# Mutating a nanobody against an Arm DNA-binding domain

The target, an Arm DNA-binding domain-containing protein from Burkholderiales: MPKRVSELTALQLKSLKNGVHNVGGVKGLYFKKTNTQARFFLRYSDVSGRHDFSLGSYPQLSLSQARKAAFETWQQINSGKDPIRETEEER

The starting nanobody (VHH): QVQLVETGGGLVQPGGSLKLSCAASGSIDRISVMGWYRQAPGKQRELVATMGIIVGTTSEDSVKGRFTISRDNAKNTVYLQMNSLKPEDTAVYYCNADVSRRTLEDYWGQGTQVTVSS

Modelled complex:
Amino acid sequence: MPKRVSELTALQLKSLKNGVHNVGGVKGLYFKKTNTQARFFLRYSDVSGRHDFSLGSYPQLSLSQARKAAFETWQQINSGKDPIRETEEER
Amino acid sequence: QVQLVETGGGLVQPGGSLKLSCAASGSIDRISVMGWYRQAPGKQRELVATMGIIVGTTSEDSVKGRFTISRDNAKNTVYLQMNSLKPEDTAVYYCNADVSRRTLEDYWGQGTQVTVSS
Repeated sequence: MPKRVSELTALQLKSLKNGVHNVGGVKGLYFKKTNTQARFFLRYSDVSGRHDFSLGSYPQLSLSQARKAAFETWQQINSGKDPIRETEEER
Repeated sequence: QVQLVETGGGLVQPGGSLKLSCAASGSIDRISVMGWYRQAPGKQRELVATMGIIVGTTSEDSVKGRFTISRDNAKNTVYLQMNSLKPEDTAVYYCNADVSRRTLEDYWGQGTQVTVSS
């Protein structure tokens, strides 16, 4: 039975090496780890190219919270909105 | 292309307060997360508090209830209000910003020293 190796668990996040990792669970959700920080970002593309949009820092932003934030961000992108501009007007 | 400048550090007695400021300048239109880290002597740099666009504020448990992160959108400045300071809060405090463009980039300030001692 094939296993989706890109859908990470919370335990697997703790053991990841430095670098950029596909998290799975939501399209375009990645985890970037360096020696000083770890954070989730959403990768998407539009007519101007690829964008890496930071969602927040781990571990204060949990895996489940990151997946929820990524889903909400996709809703904005799919409606033609820019996620950065949405915070200037409470939604 | 983003510059971060911290101010507000200093020497304070236990129980005192300080307010740190981090002003962002340059190509700031795509900043999506700002926050504060600190590094005490002999320790690794640790996250203190962040403020993001989608997910609001977060803070480390050890500072919860004592430190408050806030933002002035007109000035592109984040603040860290530090109350009830303890000697263990002594560290260099660094501002950090995530810039959400083609690739995710982050920028750091030079740091500001906070010393809590009688």

The site centred on the target's strand from Arg50 to Ser57, flanked by Arg39, Phe41, Ala69 and loops carrying Gln37, Gln60 and Ile84. Numbering runs sequentially along each chain, without an antibody scheme. All structures and outcomes here are model predictions, and experiments might disagree. Each variant was built on, and compared with, the best design so far, called the baseline.

## 1. Ser32Asp

The binder's Ser32, in CDR1, lay against target Phe53. Ser32Asp left predicted affinity far lower. No reliable pose emerged, perhaps because a carboxylate is costly to bury beside an aromatic ring.

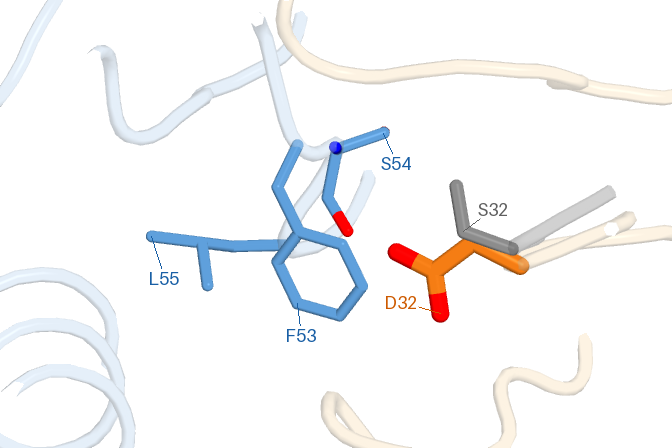
Ser32Asp overlaid on the earlier pose near target Phe53 and Ser54, with the old side chain gray, the new one orange and target residues blue. Only one of the repeated predictions is pictured each time, with dashes for its possible hydrogen bonds; the text counts only contacts that most of the models share.

## 2. Ser100Ala

Ser100 in CDR3 touched target Phe53 and hydrogen-bonded to the target's Ser54 backbone. With Ser100Ala, the modelled complex seemed more tightly bound, and this became the baseline. Alanine gave up the hydrogen bond but kept the ring contact, while binder Leu104 gained contact with target Asp52. A methyl group probably suited this greasy spot better than a hydroxyl.

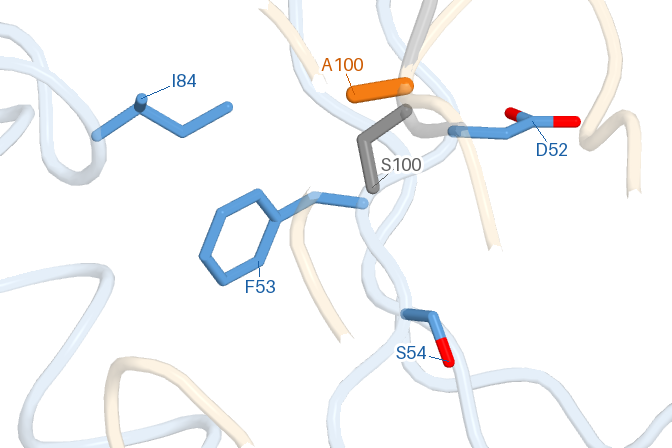
Ser100Ala with target Phe53, Ser54 and Ile84.

## 3. Arg30Lys + Thr103Asn + Leu104Tyr

Arg30 in CDR1 formed a salt bridge with target Asp82, hydrogen-bonded to Tyr44 and touched Ile84. In CDR3, Thr103 grazed the target, while Leu104 nestled among its Arg39, Phe41, Asp52 and Ser54. Relative to the baseline, this variant was predicted to bind far worse. It had no convincing pose. Tyrosine may have crowded the leucine's niche, but no mutation was tested separately.

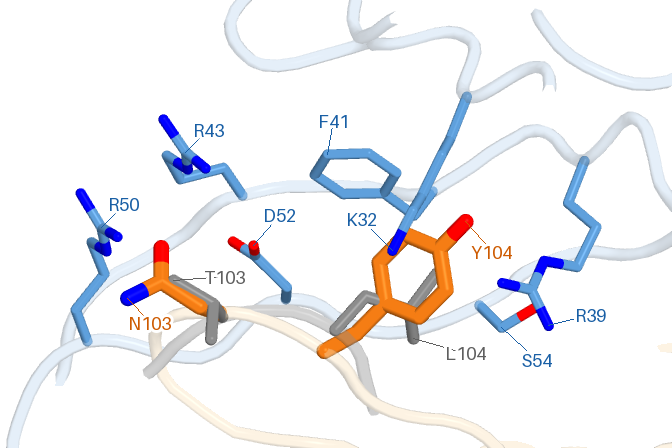
Leu104Tyr and Thr103Asn overlaid on the earlier pose near target Arg39, Phe41 and Asp52.

## 4. Arg30Asn + Arg102Tyr

Arg30 still had those contacts, and CDR3's Arg102 hydrogen-bonded through its backbone to target Arg50, despite their like charges. Computed binding after both mutations was far worse than the baseline's. Again no dependable pose appeared. Losing Arg30 was common to this variant and the previous one, which made it a suspect without establishing blame.

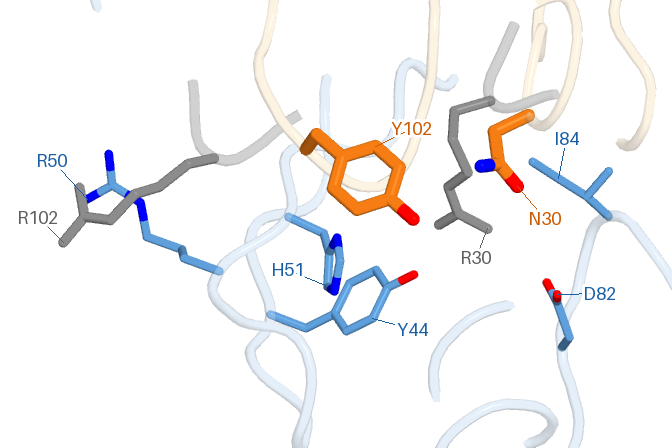
Arg30Asn and Arg102Tyr with target Tyr44, Arg50, Asp82 and Ile84.

## 5. Asp29Tyr

Asp29 in CDR1 only brushed target Ile84. Asp29Tyr appeared to leave modelled affinity much lower. The variant could not be placed with confidence, and so marginal a starting contact did not explain why.

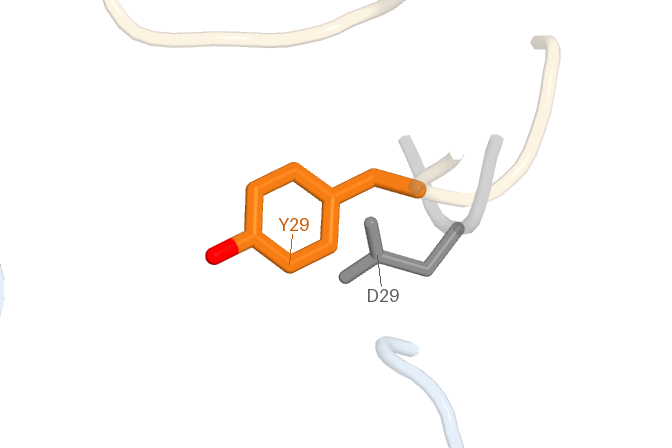
Asp29Tyr, with no target residue near enough to draw.

## 6. Ile53Lys

Ile53 in CDR2 rested on target Ile84 and Thr87. With Ile53Lys, the complex was predicted to be tighter, and the mutation was kept. Lysine lay against target Phe53 and hydrogen-bonded to the backbone of Ile84. Binder Asp29 gained a salt bridge to target Arg85, while binder Arg30 lost its bridge to target Asp82. A long hydrocarbon stem ending in a hydrogen-bond donor plausibly served both the ring and the loop.

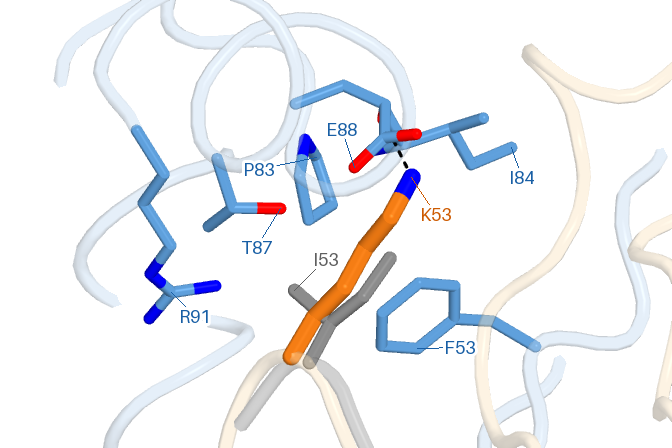
Ile53Lys with target Phe53, Ile84 and Thr87.

## 7. Thr50Ile

The binder's Thr50, in CDR2, had only a glancing contact with target Ser57. Against the baseline, Thr50Ile was expected to bind far worse. Isoleucine pressed on target Gly56 and Ser57, so the extra contact may have amounted to crowding a polar stretch of strand.

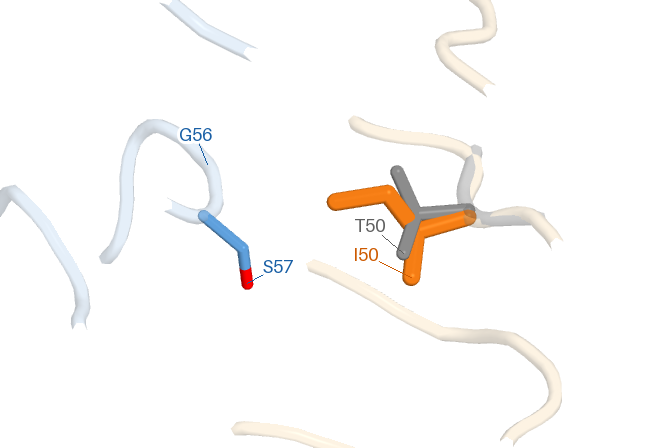
Thr50Ile with target Gly56 and Ser57.

## 8. Asp98Ser

Asp98 in CDR3 formed a salt bridge with target Arg39 and a hydrogen bond with target Ser54. Predicted binding after Asp98Ser fell far below the baseline's. Serine managed only a hydrogen bond to Arg39, and binder Asp106 stopped packing against that arginine. A neutral hydroxyl was apparently a poor substitute for the charge pair.

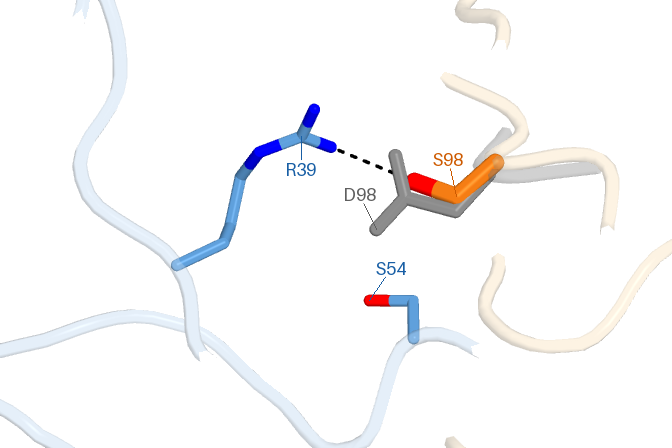
Asp98Ser with target Arg39 and Ser54.

## 9. Asp29Tyr + Arg101Gly

Binder Asp29 now paired with target Arg85, and Arg101 in CDR3 shared a backbone-to-backbone hydrogen bond with target Asp52. Together the mutations left predicted affinity higher, and both joined the baseline. Tyrosine lay across target Ile84 and Arg85, and glycine preserved the backbone bond, which needs no side chain. Asp29Tyr had fared badly in variant 5, so its effect probably depended on context, either Gly101 or the newly acquired Lys53.

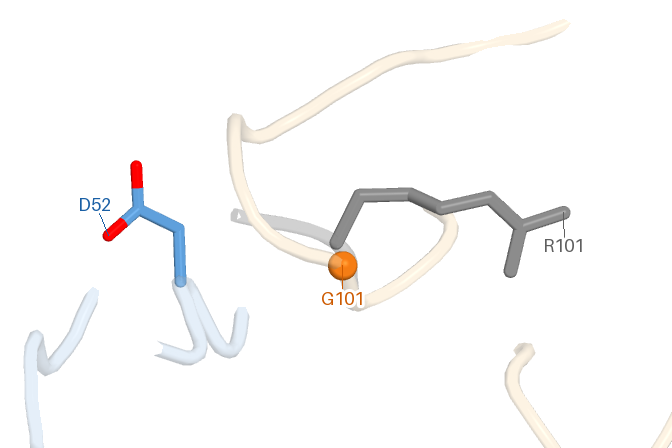
Arg101Gly with target Asp52.

## 10. Tyr29Phe + Ile54Phe + Gly101Arg

Tyr29 and Gly101 made the contacts just described, and Ile54 in CDR2 sat among target Phe53, Leu55 and Ala69. With all three mutated, the modelled complex seemed far looser. The pose shifted: binder Phe29 had no stable contact, and Arg101 lost the backbone bond. Binder Phe54 kept the isoleucine's neighbours and might have wedged the partners apart, though the causes could not be separated.

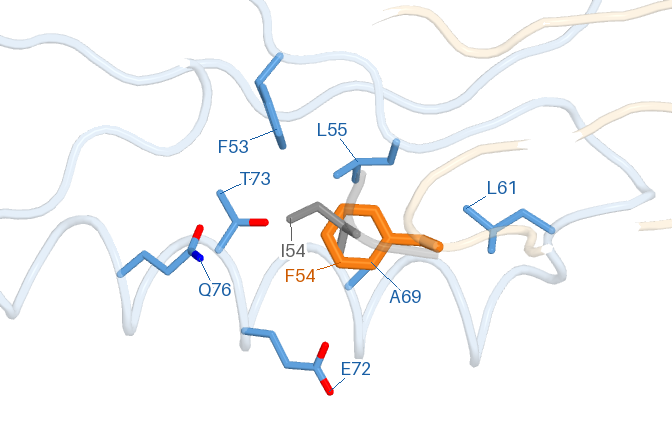
Ile54Phe with target Phe53, Leu55 and Ala69.

## 11. Ser32Asn

By now binder Ser32 touched target Phe53 and Ser54 and hydrogen-bonded to the latter's backbone. Compared with the baseline, Ser32Asn was predicted to bind worse. Asparagine kept both neighbours but lost the bond, and binder Lys53 came off target Phe53. The amide was probably too large to sit as the hydroxyl had.

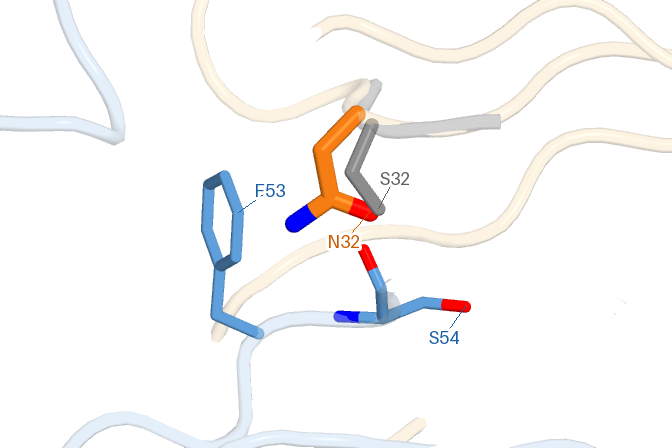
Ser32Asn with target Phe53 and Ser54.

## 12. Thr103Glu

Binder Thr103 skimmed target Arg50 and Asp52. Computed binding after Thr103Glu was about on par with the baseline, which was retained. Glutamate only grazed Asp52, suggesting a side chain that mostly faced solvent.

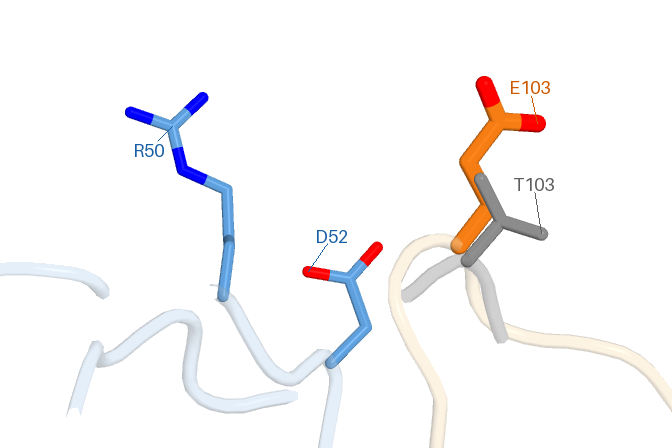
Thr103Glu with target Arg50 and Asp52.

## 13. Met34Ile + Gly52Ser + Thr103Glu

Neither Met34 in CDR1 nor Gly52 in CDR2 had a persistent target contact, and Thr103 was peripheral. The trio left predicted affinity higher and was carried forward. Binder Ser52 added a hydrogen bond to the backbone of target Leu55, while Ile34 stayed off the target. Since Thr103Glu alone had been neutral, the new bond was a plausible cause, but an internal effect of Ile34 remained possible.

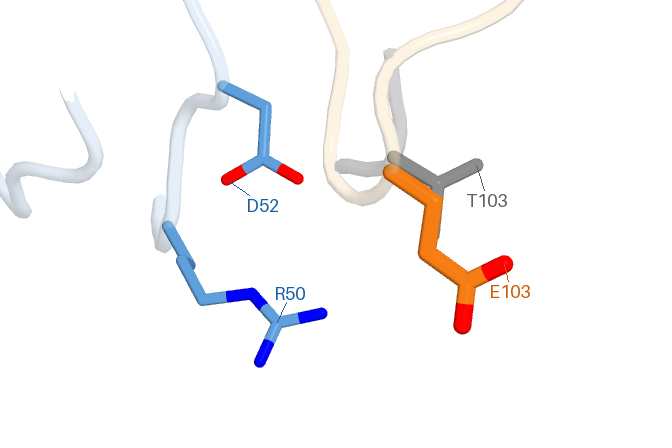
Thr103Glu, one of this variant's mutations, with target Arg50 and Asp52.

## 14. Ser32Tyr

Binder Ser32 still sat by target Phe53, bonded to the Ser54 backbone. With Ser32Tyr, the computed complex seemed much more loosely bound. Tyrosine kept Phe53 and reached target Ile84 and Thr87, but the backbone bonds from binder positions 32 and 52 both vanished. Its bulk likely pushed the binder away from the strand.

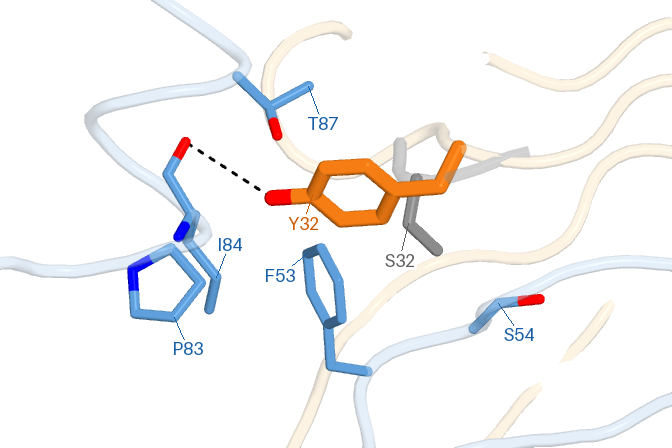
Ser32Tyr with target Phe53, Ser54, Ile84 and Thr87.

## 15. Ser32Pro

This mutation replaced the same serine and its hydrogen-bonding hydroxyl. Relative to the baseline, Ser32Pro was expected to bind worse. Proline touched target Phe53 and Ser54 but could not donate a hydrogen bond, and binder Tyr29 left target Ile84 and Arg85. The rigid ring may also have reshaped CDR1.

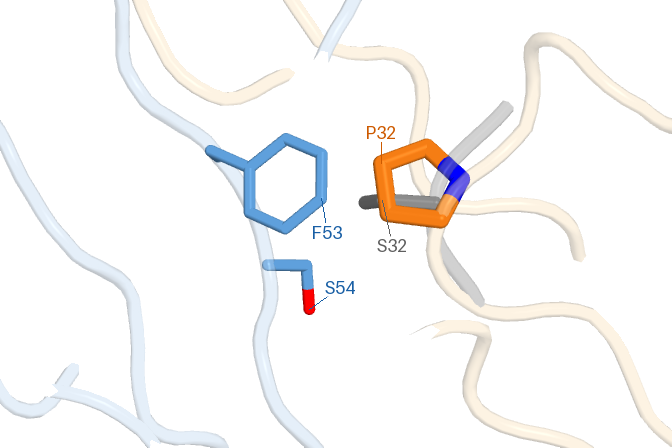
Ser32Pro with target Phe53 and Ser54.

## 16. Asp98Tyr

Binder Asp98 still held target Arg39 and Ser54. Modelled binding after Asp98Tyr was far weaker than the baseline's. Tyrosine hydrogen-bonded to target Gln37 and Arg39 and touched Ser54, but binder Leu104 lost its backbone bond to target Lys32. As with serine, neutral contacts apparently could not replace the salt bridge.

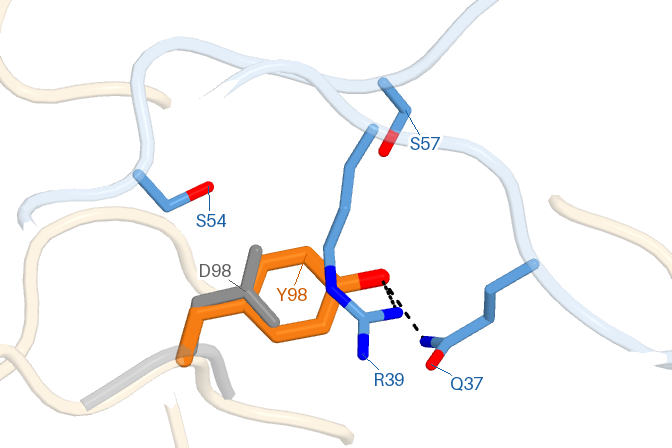
Asp98Tyr with target Gln37, Arg39 and Ser54.

## 17. Lys53Met

Binder Lys53 linked target Phe53 to the backbone of target Ile84. Lys53Met appeared to leave predicted affinity lower. Methionine touched only target Thr87, and binder Tyr29 slipped off Ile84 and Arg85, although binder Arg30 regained its bridge to target Asp82. Like the original isoleucine, methionine lacked the amine that seemed to secure this loop.

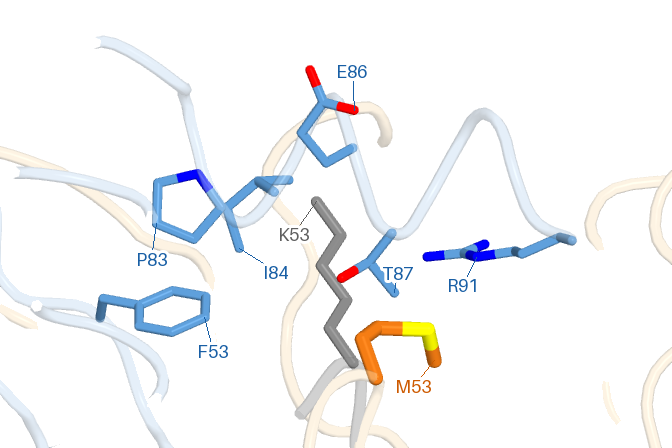
Lys53Met with target Phe53, Ile84 and Thr87.

## 18. Ser52Asn

Binder Ser52 hydrogen-bonded to the backbone of target Leu55. With Ser52Asn, the complex was modelled as looser. The bond survived, but binder Ile54 lost contact with Leu55, suggesting that the larger donor disturbed the neighbouring hydrophobic fit.

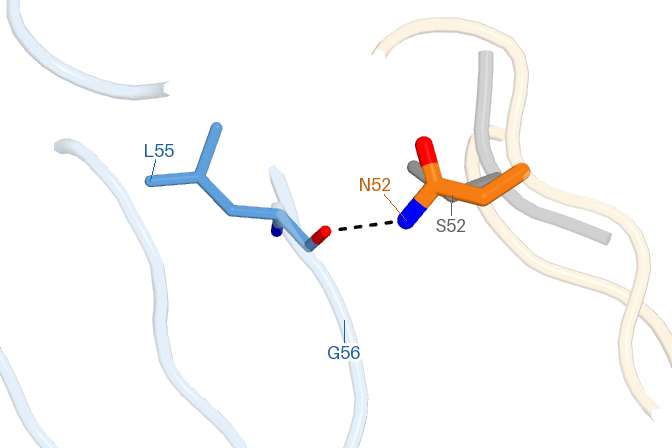
Ser52Asn with target Leu55 and Gly56.

## 19. Glu103Arg

Binder Glu103 sat at the fringe of target Arg50 and Asp52. Glu103Arg was predicted to bind about as well as the baseline, and was not kept. Arginine put a like charge near Arg50 at no evident cost, consistent with an exposed position.

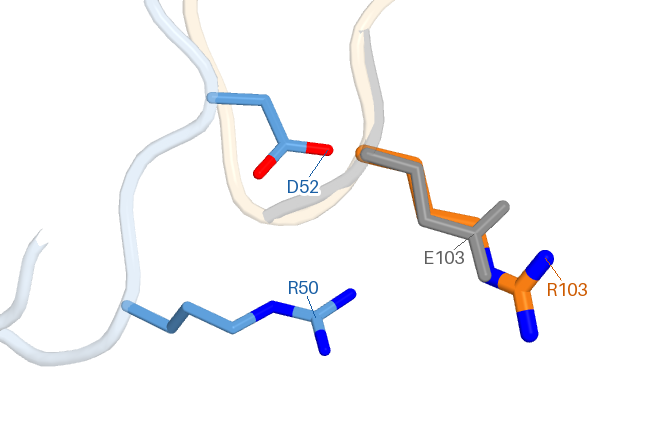
Glu103Arg with target Arg50 and Asp52.

## What this target wants from a binder

The best design was variant 13: QVQLVETGGGLVQPGGSLKLSCAASGSIYRISVIGWYRQAPGKQRELVATMSKIVGTTSEDSVKGRFTISRDNAKNTVYLQMNSLKPEDTAVYYCNADVAGRELEDYWGQGTQVTVSS

It carried Asp29Tyr + Met34Ile + Gly52Ser + Ile53Lys + Ser100Ala + Arg101Gly + Thr103Glu. It was predicted to bind far better than the starting nanobody, with a confidently modelled interface.

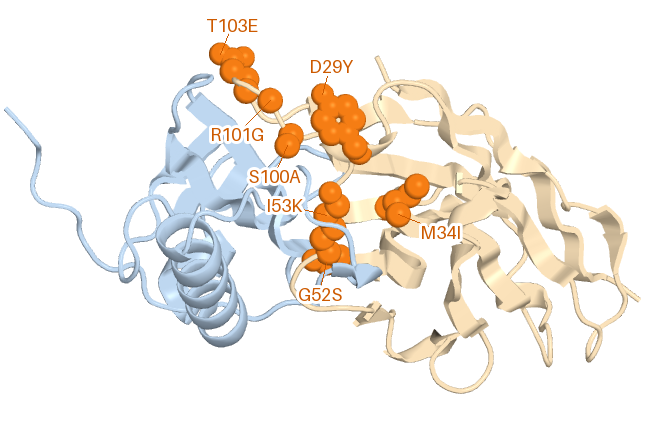
The whole final complex, with the target pale blue, the binder pale orange and side chains that differ from the start as orange spheres.

The predictions favored a close fit along the target's strand from Asp52 to Leu55. On the binder, that meant small hydroxyls at positions 32 and 52 to bond with the target backbone, alanine at 100 against target Phe53, and a backbone bond from position 101. They also favored aspartate at 98 facing target Arg39, and lysine at 53 reaching the target's Ile84 loop. Tyrosine at 29 lay on that loop too, but was accepted only alongside Lys53 and Gly101.

The binder's Arg30, Ile54 and Leu104 looked worth keeping, though they were only changed in combinations. Position 103 tolerated either charge. The predictions argued against bulk or proline at 32, larger side chains at 50 and 52, neutral replacements at 98 and purely hydrophobic ones at 53, even when these made new contacts.